# Computed Binding Effects of Mutations in a Minibinder Against a PTS IIB Component

The target is the cellobiose-specific IIB component of a PTS system from Thermoactinomycetaceae, and the chain shown may be one domain of it. IIB components pass phosphate to a sugar as it enters the cell. All structures and binding outcomes here are computed; none is measured.

Target sequence: MSKPIRLLILCSMGMTSGILCKKVTDAAVHRRIQLVAEASGVAHFRFKAKEADAVLLEPQVRHLIKELGPIAIQHHIPLEPIDPVAFATMNGEKVLNQVLSMLRRHAAEQWDS

Starting design, an 81-residue minibinder: MLNELLEEMLSQIARLYYMLDNGIDDKKEKKRIKKRFEKLFKEFEKEYKKETKKPFTPEHHHQGLTGINAKISYDAFFKYN

Computed backbone of the complex, before any changes:
Amino acid sequence: MSKPIRLLILCSMGMTSGILCKKVTDAAVHRRIQLVAEASGVAHFRFKAKEADAVLLEPQVRHLIKELGPIAIQHHIPLEPIDPVAFATMNGEKVLNQVLSMLRRHAAEQWDS
Amino acid sequence: MLNELLEEMLSQIARLYYMLDNGIDDKKEKKRIKKRFEKLFKEFEKEYKKETKKPFTPEHHHQGLTGINAKISYDAFFKYN
């Protein structure tokens, strides 16, 4: 088995973040992509981010991007705010597409020296 | 009716965050969207209660969950921007 994509969703610890993780995982399963999704509060970011392949910020914590972005860059981990419509509709396919796009762009940046 | 209200609410959210993502600071448009969204959300709450006879819950009622999450995104925008 290949190593799964590790997605970290930063949230304000609402109940809906677990639902979003499941929706993204279900979309990945449908597309035969190995992915694990975890929701976490911001306090755990430094600890959990180093094991993640991509980080998404929910709207409630999006304002922290100036604080968290440099840390993500230091660890070579792509970090973006989640698409707000995909968040609202719990659209796992659209979120998965965002994650894959982040990883594609990040990989391209790693090879451009 | 609920779907139409949700689509309108989501359209307003998309417009707010499009402006934020592109550095567009249009105070008139933000004020217009704020008034529109607040009206839509009040109508959504009323229609949701009428159709479901239940308060908003995040679990098995997709339309309720979408409405809650749209409101979360709306509130976050105006709190920090």
């Amino acid at each position: 088995m290949s190593k799964p994509i590790r997605l970290l969703i930063l949230c304000s610890m609402g109940m809906t973040s677990g639902i979003l993780c499941k929706k993204v995982t279900d979309a990945a399963v449908h597309r035969r992509i190995q992915l694990v999704a975890e929701a976490s509060g911001v306090a755990h970011f430094r600890f959990k981010a180093k094991e993640a392949d991509a980080v998404l910020l929910e709207p409630q914590v999006r304002h922290l991007i100036k604080e968290l972005g440099p840390i993500a860059i230091q660890h070579h981990i792509p970090l973006e705010p989640i698409d707000p419509v995909a968040f609202a509709t719990m659209n796992g396919e659209k979120v998965l597409n965002q994650v894959l796009s982040m990883l594609r762009r990040h990989a391209a940046e790693q090879w451009d020296s | 009716m609920l779907n139409e209200l949700l689509e309108e609410m989501l359209s307003q959210i998309a417009r707010l965050y499009y402006m934020l993502d592109n550095g567009i600071d249009d105070k008139k448009e933000k004020k217009r969207i704020k008034k529109r969204f607040e009206k839509l959300f009040k109508e959504f709450e009323k229609e949701y209660k009428k159709e479901t006879k239940k308060p908003f819950t995040p679990e098995h009622h997709h339309q309720g969950l979408t409405g809650i999450n749209a409101k979360i995104s709306y509130d976050a925008f105006f709190k920090y921007n």

The starting design is predicted to sit on a mostly helical patch of the target with helices 1 and 3. On helix 1, binder Leu10 contacts target Thr89, Tyr17 covers target Arg62 and Pro84, Leu20 lies against Arg62, and Asp21 forms a salt bridge with that same arginine. On helix 3, binder Leu65 meets target Ile19 and Met90, Thr66 meets Thr89, and Ile72 meets Gln60 and Phe87. Binder Asn69 touches target Phe87 and Ala88, and its side chain hydrogen-bonds to the backbone of Phe87. Binder Ser73 and Ala76 rest on target Pro59, and Tyr80 packs against target His63. This design serves as the current lead.

## 1. Mutant H62R

When H62R is introduced into the current lead, binding to the target is predicted to hold steady, and the lead is unchanged. Binder residue 62, on helix 3, makes only slight contact with target Thr89 and Met90 as histidine, and no lasting contact as arginine. With so little at stake in either form, a neutral result is plausible.

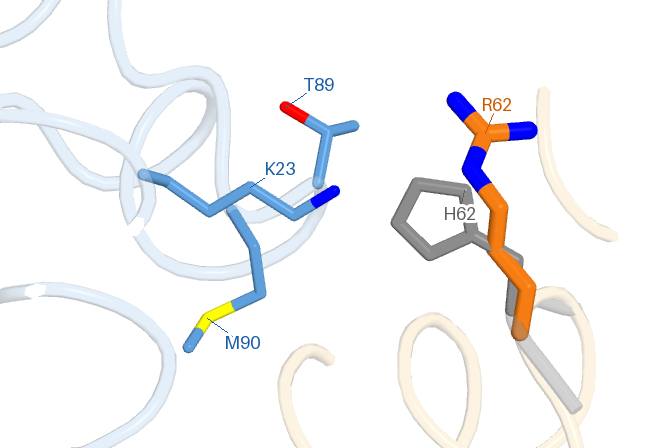
Close-up of H62R, with the old side chain gray, the new one orange, and target residues Lys23, Thr89 and Met90 blue. Only one of the repeated predictions is pictured each time, with dashes for its possible hydrogen bonds; the discussion ignores those that don't recur across predictions.

## 2. Mutant L20E, D21I

Computed for L20E with D21I: much weaker binding to the target. The current lead stays. Both binder residues face target Arg62 from helix 1, Leu20 by packing and Asp21 through its salt bridge. The model gives the mutant no reliable placement, so its new contacts cannot be read. Isoleucine has no charge to pair with arginine, which probably contributes, though the two mutations are not separated.

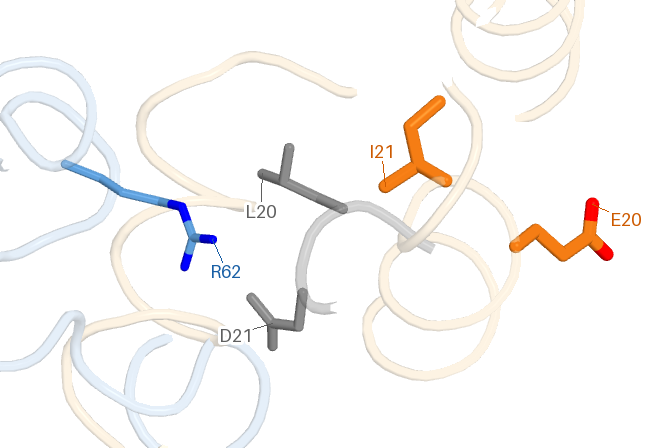
Close-up of L20E and D21I, laid onto the earlier design's pose, with target residue Arg62.

## 3. Mutant D21K, T66D

If D21K and T66D are engineered into the current lead, the target is expected to find it a far looser partner. The lead is kept. D21K replaces the acid that pairs with target Arg62 with a base, so attraction likely becomes repulsion. T66D puts a charge on helix 3 where binder Thr66 had touched target Thr89. The mutant's pose is too uncertain to divide the loss between them.

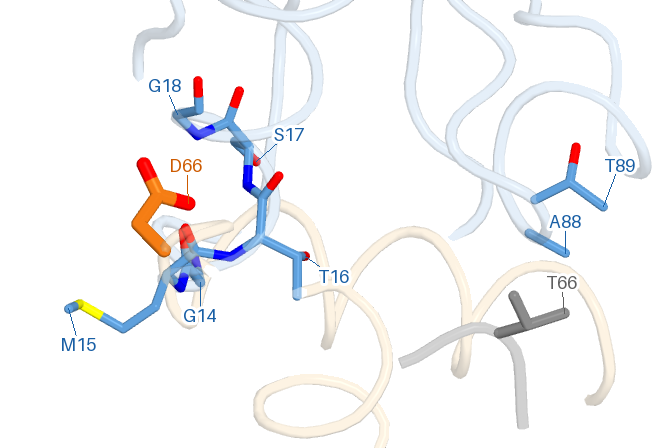
Close-up of T66D, laid onto the earlier design's pose, with target residues Gly14 to Gly18, Ala88 and Thr89.

## 4. Mutant Y17V, Y80S

The Y17V, Y80S mutant, set against the current lead, is predicted to be a much weaker binder of the target, and it is not carried forward. Binder Tyr17 covers target Arg62 and Pro84 from helix 1, while Tyr80 covers target His63 from the end of helix 3. Both replacements are much smaller and lack an aromatic ring, so lost contact area is a likely cause. No dependable pose shows which loss matters more.

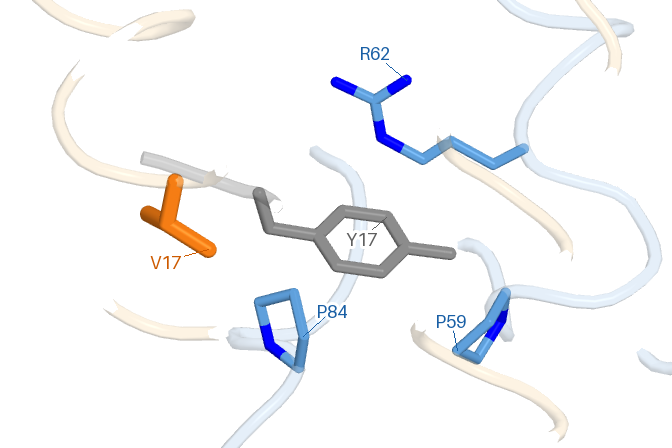
Close-up of Y17V, with target residues Pro59, Arg62 and Pro84.

## 5. Mutant N3D, T66I

After N3D and T66I, the binder is predicted to bind more tightly, and this mutant becomes the current lead. Binder residue 3, near the start of helix 1, has no lasting target contact before or after. Residue 66 still packs against target Thr89, now with a larger, greasier side chain, which may explain the gain. The two mutations are untested apart, and the Asn69 hydrogen bond to the backbone of target Phe87 disappears from the model.

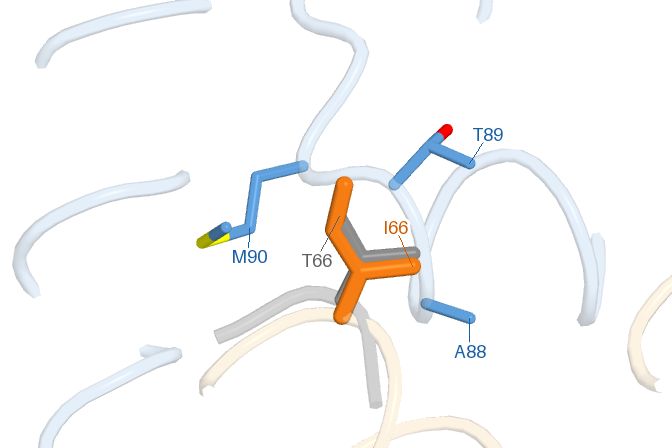
Close-up of T66I, with target residues Ala88, Thr89 and Met90.

## 6. Mutant Y17H, I72V

When Y17H and I72V are introduced into the current lead, binding is predicted to hold steady, and the lead does not change. Binder His17 keeps the contact with target Pro84 but gives up Arg62, while Val72 still covers target Gln60 from helix 3. Elsewhere, binder Ile13 gains Pro84 and Glu59 gains target Met15, but Leu10 loses Thr89. The gains and losses may roughly cancel.

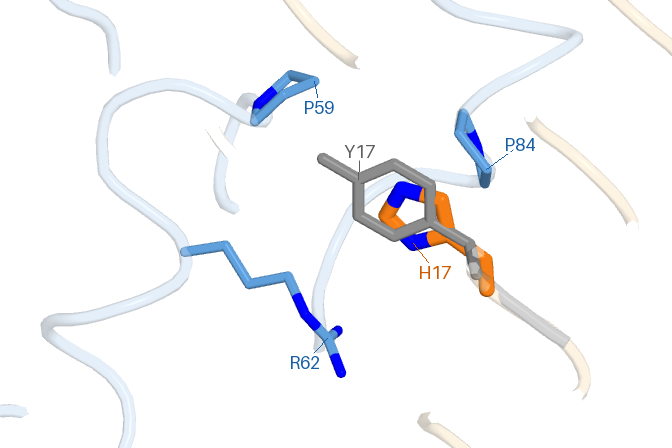
Close-up of Y17H, with target residues Pro59, Arg62 and Pro84.

## 7. Mutant L20I, Y80R

Computed for L20I with Y80R: much weaker binding to the target. The current lead remains. Binder Ile20 retains only a trace of the leucine's contact with target Arg62. Arg80 still packs on target His63 but brings a positive charge close to Arg62, and that repulsion probably hurts. Binder Ser73 also trades its packing on target Pro59 for a hydrogen bond to the backbone of Pro84. The separate effects are unresolved.

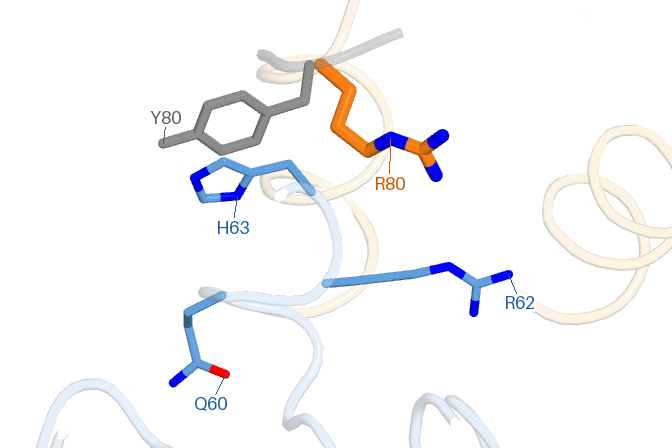
Close-up of Y80R, with target residues Gln60, Arg62 and His63.

## 8. Mutant Y80F

If Y80F is engineered into the current lead, the target is expected to find it a looser partner, so the lead stands. This mutation removes only the hydroxyl group of binder Tyr80, and the phenylalanine ring still packs on target His63. The hydroxyl therefore seems to matter, but the modelled contacts do not show why.

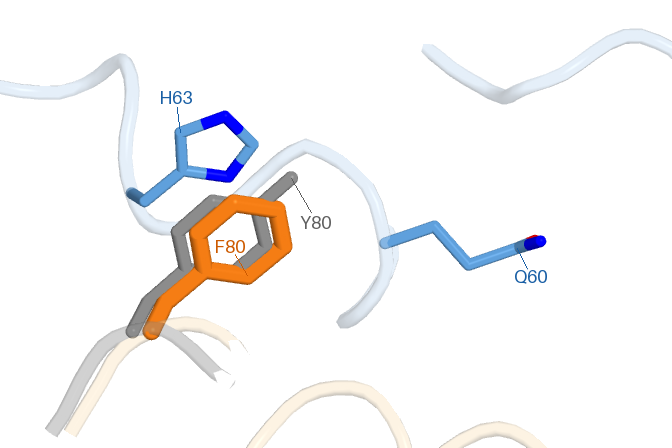
Close-up of Y80F, with target residues Gln60 and His63.

## 9. Mutant L10Y, Y80L

The L10Y, Y80L mutant, set against the current lead, is predicted to be a much weaker binder of the target, and the lead is retained. Binder Leu10 packs on target Thr89 from helix 1, and Tyr80 on target His63. One mutation enlarges a side chain and the other removes an aromatic ring. Either could be harmful, but without a trustworthy pose the loss cannot be assigned.

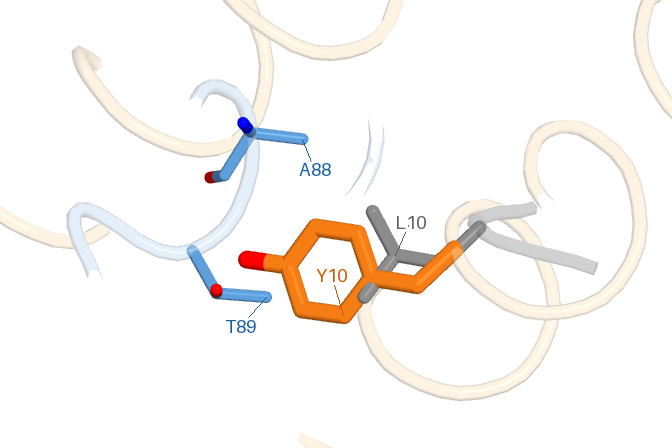
Close-up of L10Y, with target residues Ala88 and Thr89.

## 10. Mutant A14I

After A14I, the binder is predicted to bind far more loosely, and the current lead is kept. Binder residue 14 is on helix 1, where alanine only grazes target Val85. Isoleucine packs on Val85 more fully, so the contact itself does not explain the loss. The added bulk may fit poorly in a tight space. Binder Asn69 also shifts its hydrogen bond from the backbone of target Ala88 to that of Phe87.

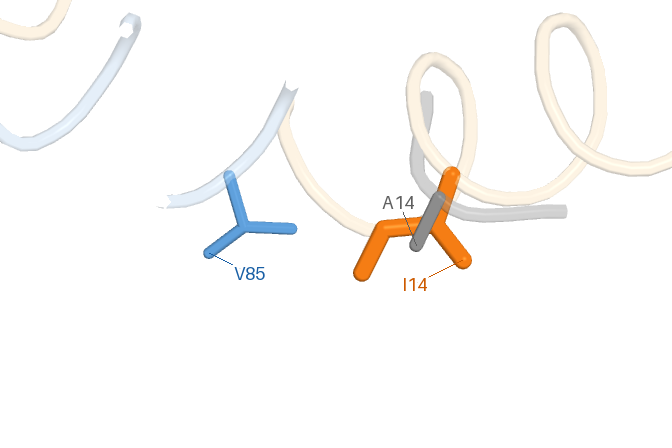
Close-up of A14I, with target residue Val85.

## 11. Mutant Y17Q, I72D

When Y17Q and I72D are introduced into the current lead, binding to the target is predicted to decline sharply. The lead stays in place. Binder Tyr17 had covered target Arg62 and Pro84, and Ile72 had packed on target Gln60. I72D exchanges a greasy side chain for a charged one, a likely penalty at a packed contact, but Y17Q also removes a ring. The mutant has no well-defined pose.

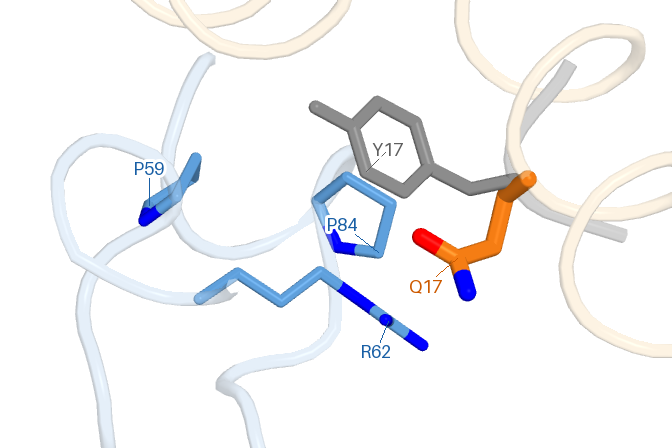
Close-up of Y17Q, with target residues Pro59, Arg62 and Pro84.

## 12. Mutant L10A, N69E

Computed for L10A with N69E: much weaker binding to the target. The current lead is unchanged. Binder Asn69 is at the heart of the helix 3 contact: it touches target Thr16, Phe87 and Ala88, and hydrogen-bonds to Thr16 and to the backbone of Ala88. N69E adds size and charge there, while L10A strips away most of the side chain that packs on target Thr89. Both changes plausibly cost binding, in unknown proportion.

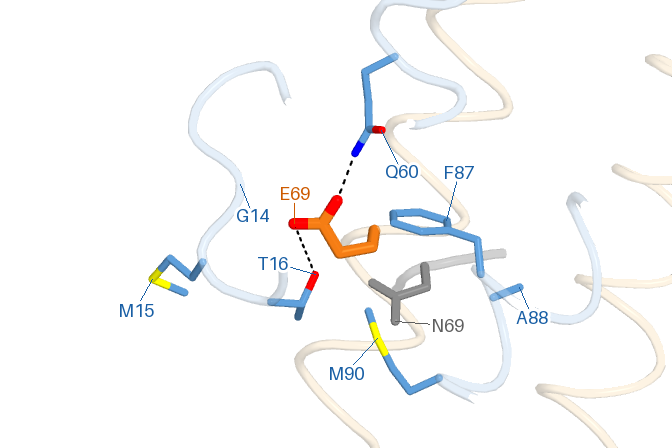
Close-up of N69E, with target residues Gly14, Met15, Thr16, Gln60, Phe87, Ala88 and Met90.

## 13. Mutant Y80H

If Y80H is engineered into the current lead, the target is expected to find it a looser partner, and the lead holds. Binder His80 still packs on target His63 and even gains a hydrogen bond to it. Elsewhere, Asn69 loses its hydrogen bond to target Thr16. These contacts do not clearly account for the decline.

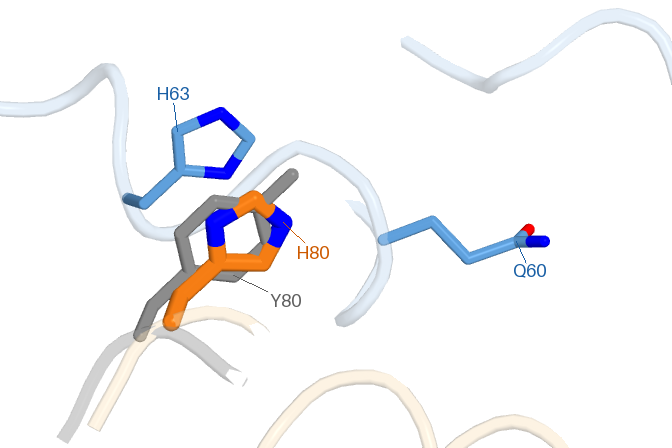
Close-up of Y80H, with target residues Gln60 and His63.

## 14. Mutant S73L

The S73L mutant, set against the current lead, is predicted to be a stronger binder of the target, and it becomes the current lead. On helix 3, binder Ser73 reaches only target Pro59, whereas Leu73 also packs on Pro84, Phe87 and Ala88. This larger nonpolar contact likely outweighs what disappears: Leu10 packing on target Thr89, and Asn69 packing on and hydrogen-bonding to Thr16.

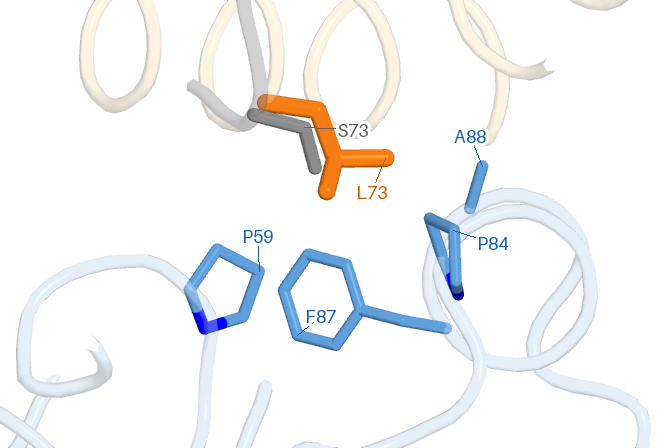
Close-up of S73L, with target residues Pro59, Pro84, Phe87 and Ala88.

## 15. Mutant I66L, A70E

After I66L and A70E, the binder is predicted to bind far more loosely, so the current lead is retained. Both residues are on helix 3 and make light contact: binder Ile66 with target Ala88 and Thr89, Ala70 with Ala88. A70E places a charge beside a nonpolar alanine, a plausible cause, but I66L is not tested alone and the mutant's pose is unreliable.

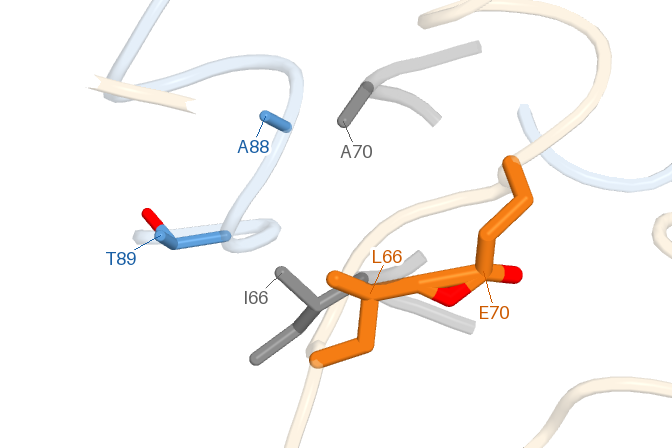
Close-up of I66L and A70E, laid onto the earlier design's pose, with target residues Ala88 and Thr89.

## 16. Mutant P55G, A70L

When P55G and A70L are introduced into the current lead, binding to the target is predicted to improve, and this mutant becomes the current lead. Binder residue 55 is in a loop with no lasting target contact in either form. Leu70 packs on target Ala88, which alanine only brushed, and Leu10 gains target Val85. The added nonpolar contact probably helps, though any share from P55G is unknown.

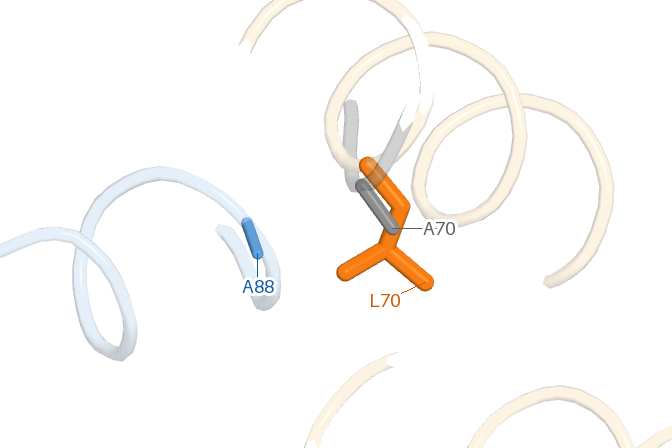
Close-up of A70L, with target residue Ala88.

## 17. Mutant Q63R

Computed for Q63R: unaltered binding to the target. The current lead stays. Binder residue 63, on helix 3, has no lasting target contact as glutamine or as arginine, which fits the flat result.

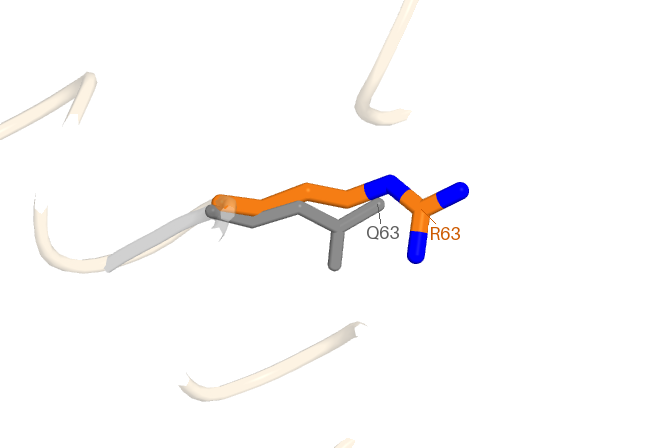
Close-up of Q63R, where no target residue is close enough to be drawn.

## 18. Mutant H62R in the new background

If H62R is engineered into the current lead, the target is expected to find it an unchanged partner, and the lead is kept. Binder His62 lightly touches target Thr89 and Met90, and Arg62 only Met90. As in the starting design, this position seems to carry little of the predicted binding.

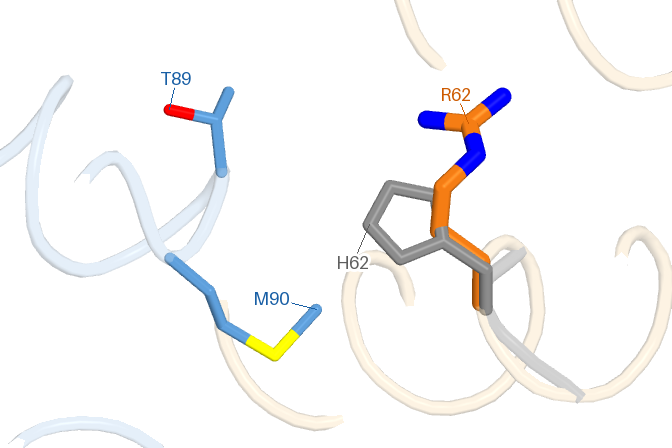
Close-up of H62R, with target residues Thr89 and Met90.

## Final design

The overall best is the P55G, A70L mutant, which also carries N3D, T66I and S73L. It is predicted to bind far more tightly than the starting design, with a confidently modelled interface.

Final design: MLDELLEEMLSQIARLYYMLDNGIDDKKEKKRIKKRFEKLFKEFEKEYKKETKKGFTPEHHHQGLIGINLKILYDAFFKYN

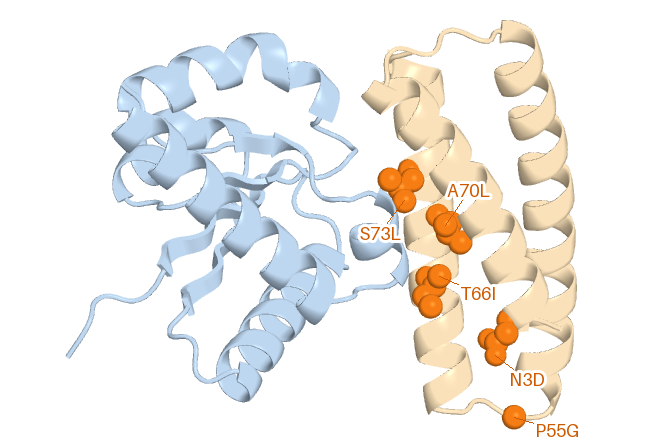
The whole final complex, with the target pale blue, the binder pale orange, and the side chains that differ from the start as orange spheres.

## What this target wants from a binder

The predictions favor a nonpolar helix 3 against target Pro59, Pro84, Phe87 and Ala88. Leucine at binder position 73 is the clearest case, since it is predicted to help on its own. Leucine at 70 and isoleucine at 66 are also favored, but each arrived with a second mutation. Acids at 66, 70 and 72 appear only in mutants predicted to fare much worse, always with a partner change, so avoiding charge there is a sensible but unproven rule.

Target Arg62 favors an acid at binder position 21; both mutants that lose it are predicted to fall sharply, though neither tests it alone. Position 80 favors tyrosine: every replacement is predicted to do worse, including phenylalanine and histidine alone. Position 17 is less strict, as histidine is tolerated alongside I72V. Leucine at 10 and asparagine at 69 are best kept, on evidence from paired mutations only.

Position 14 favors a small residue, since isoleucine alone is predicted to be costly despite added contact. Positions 62 and 63 accept arginine without predicted effect, so they offer freedom rather than any expected gain in affinity.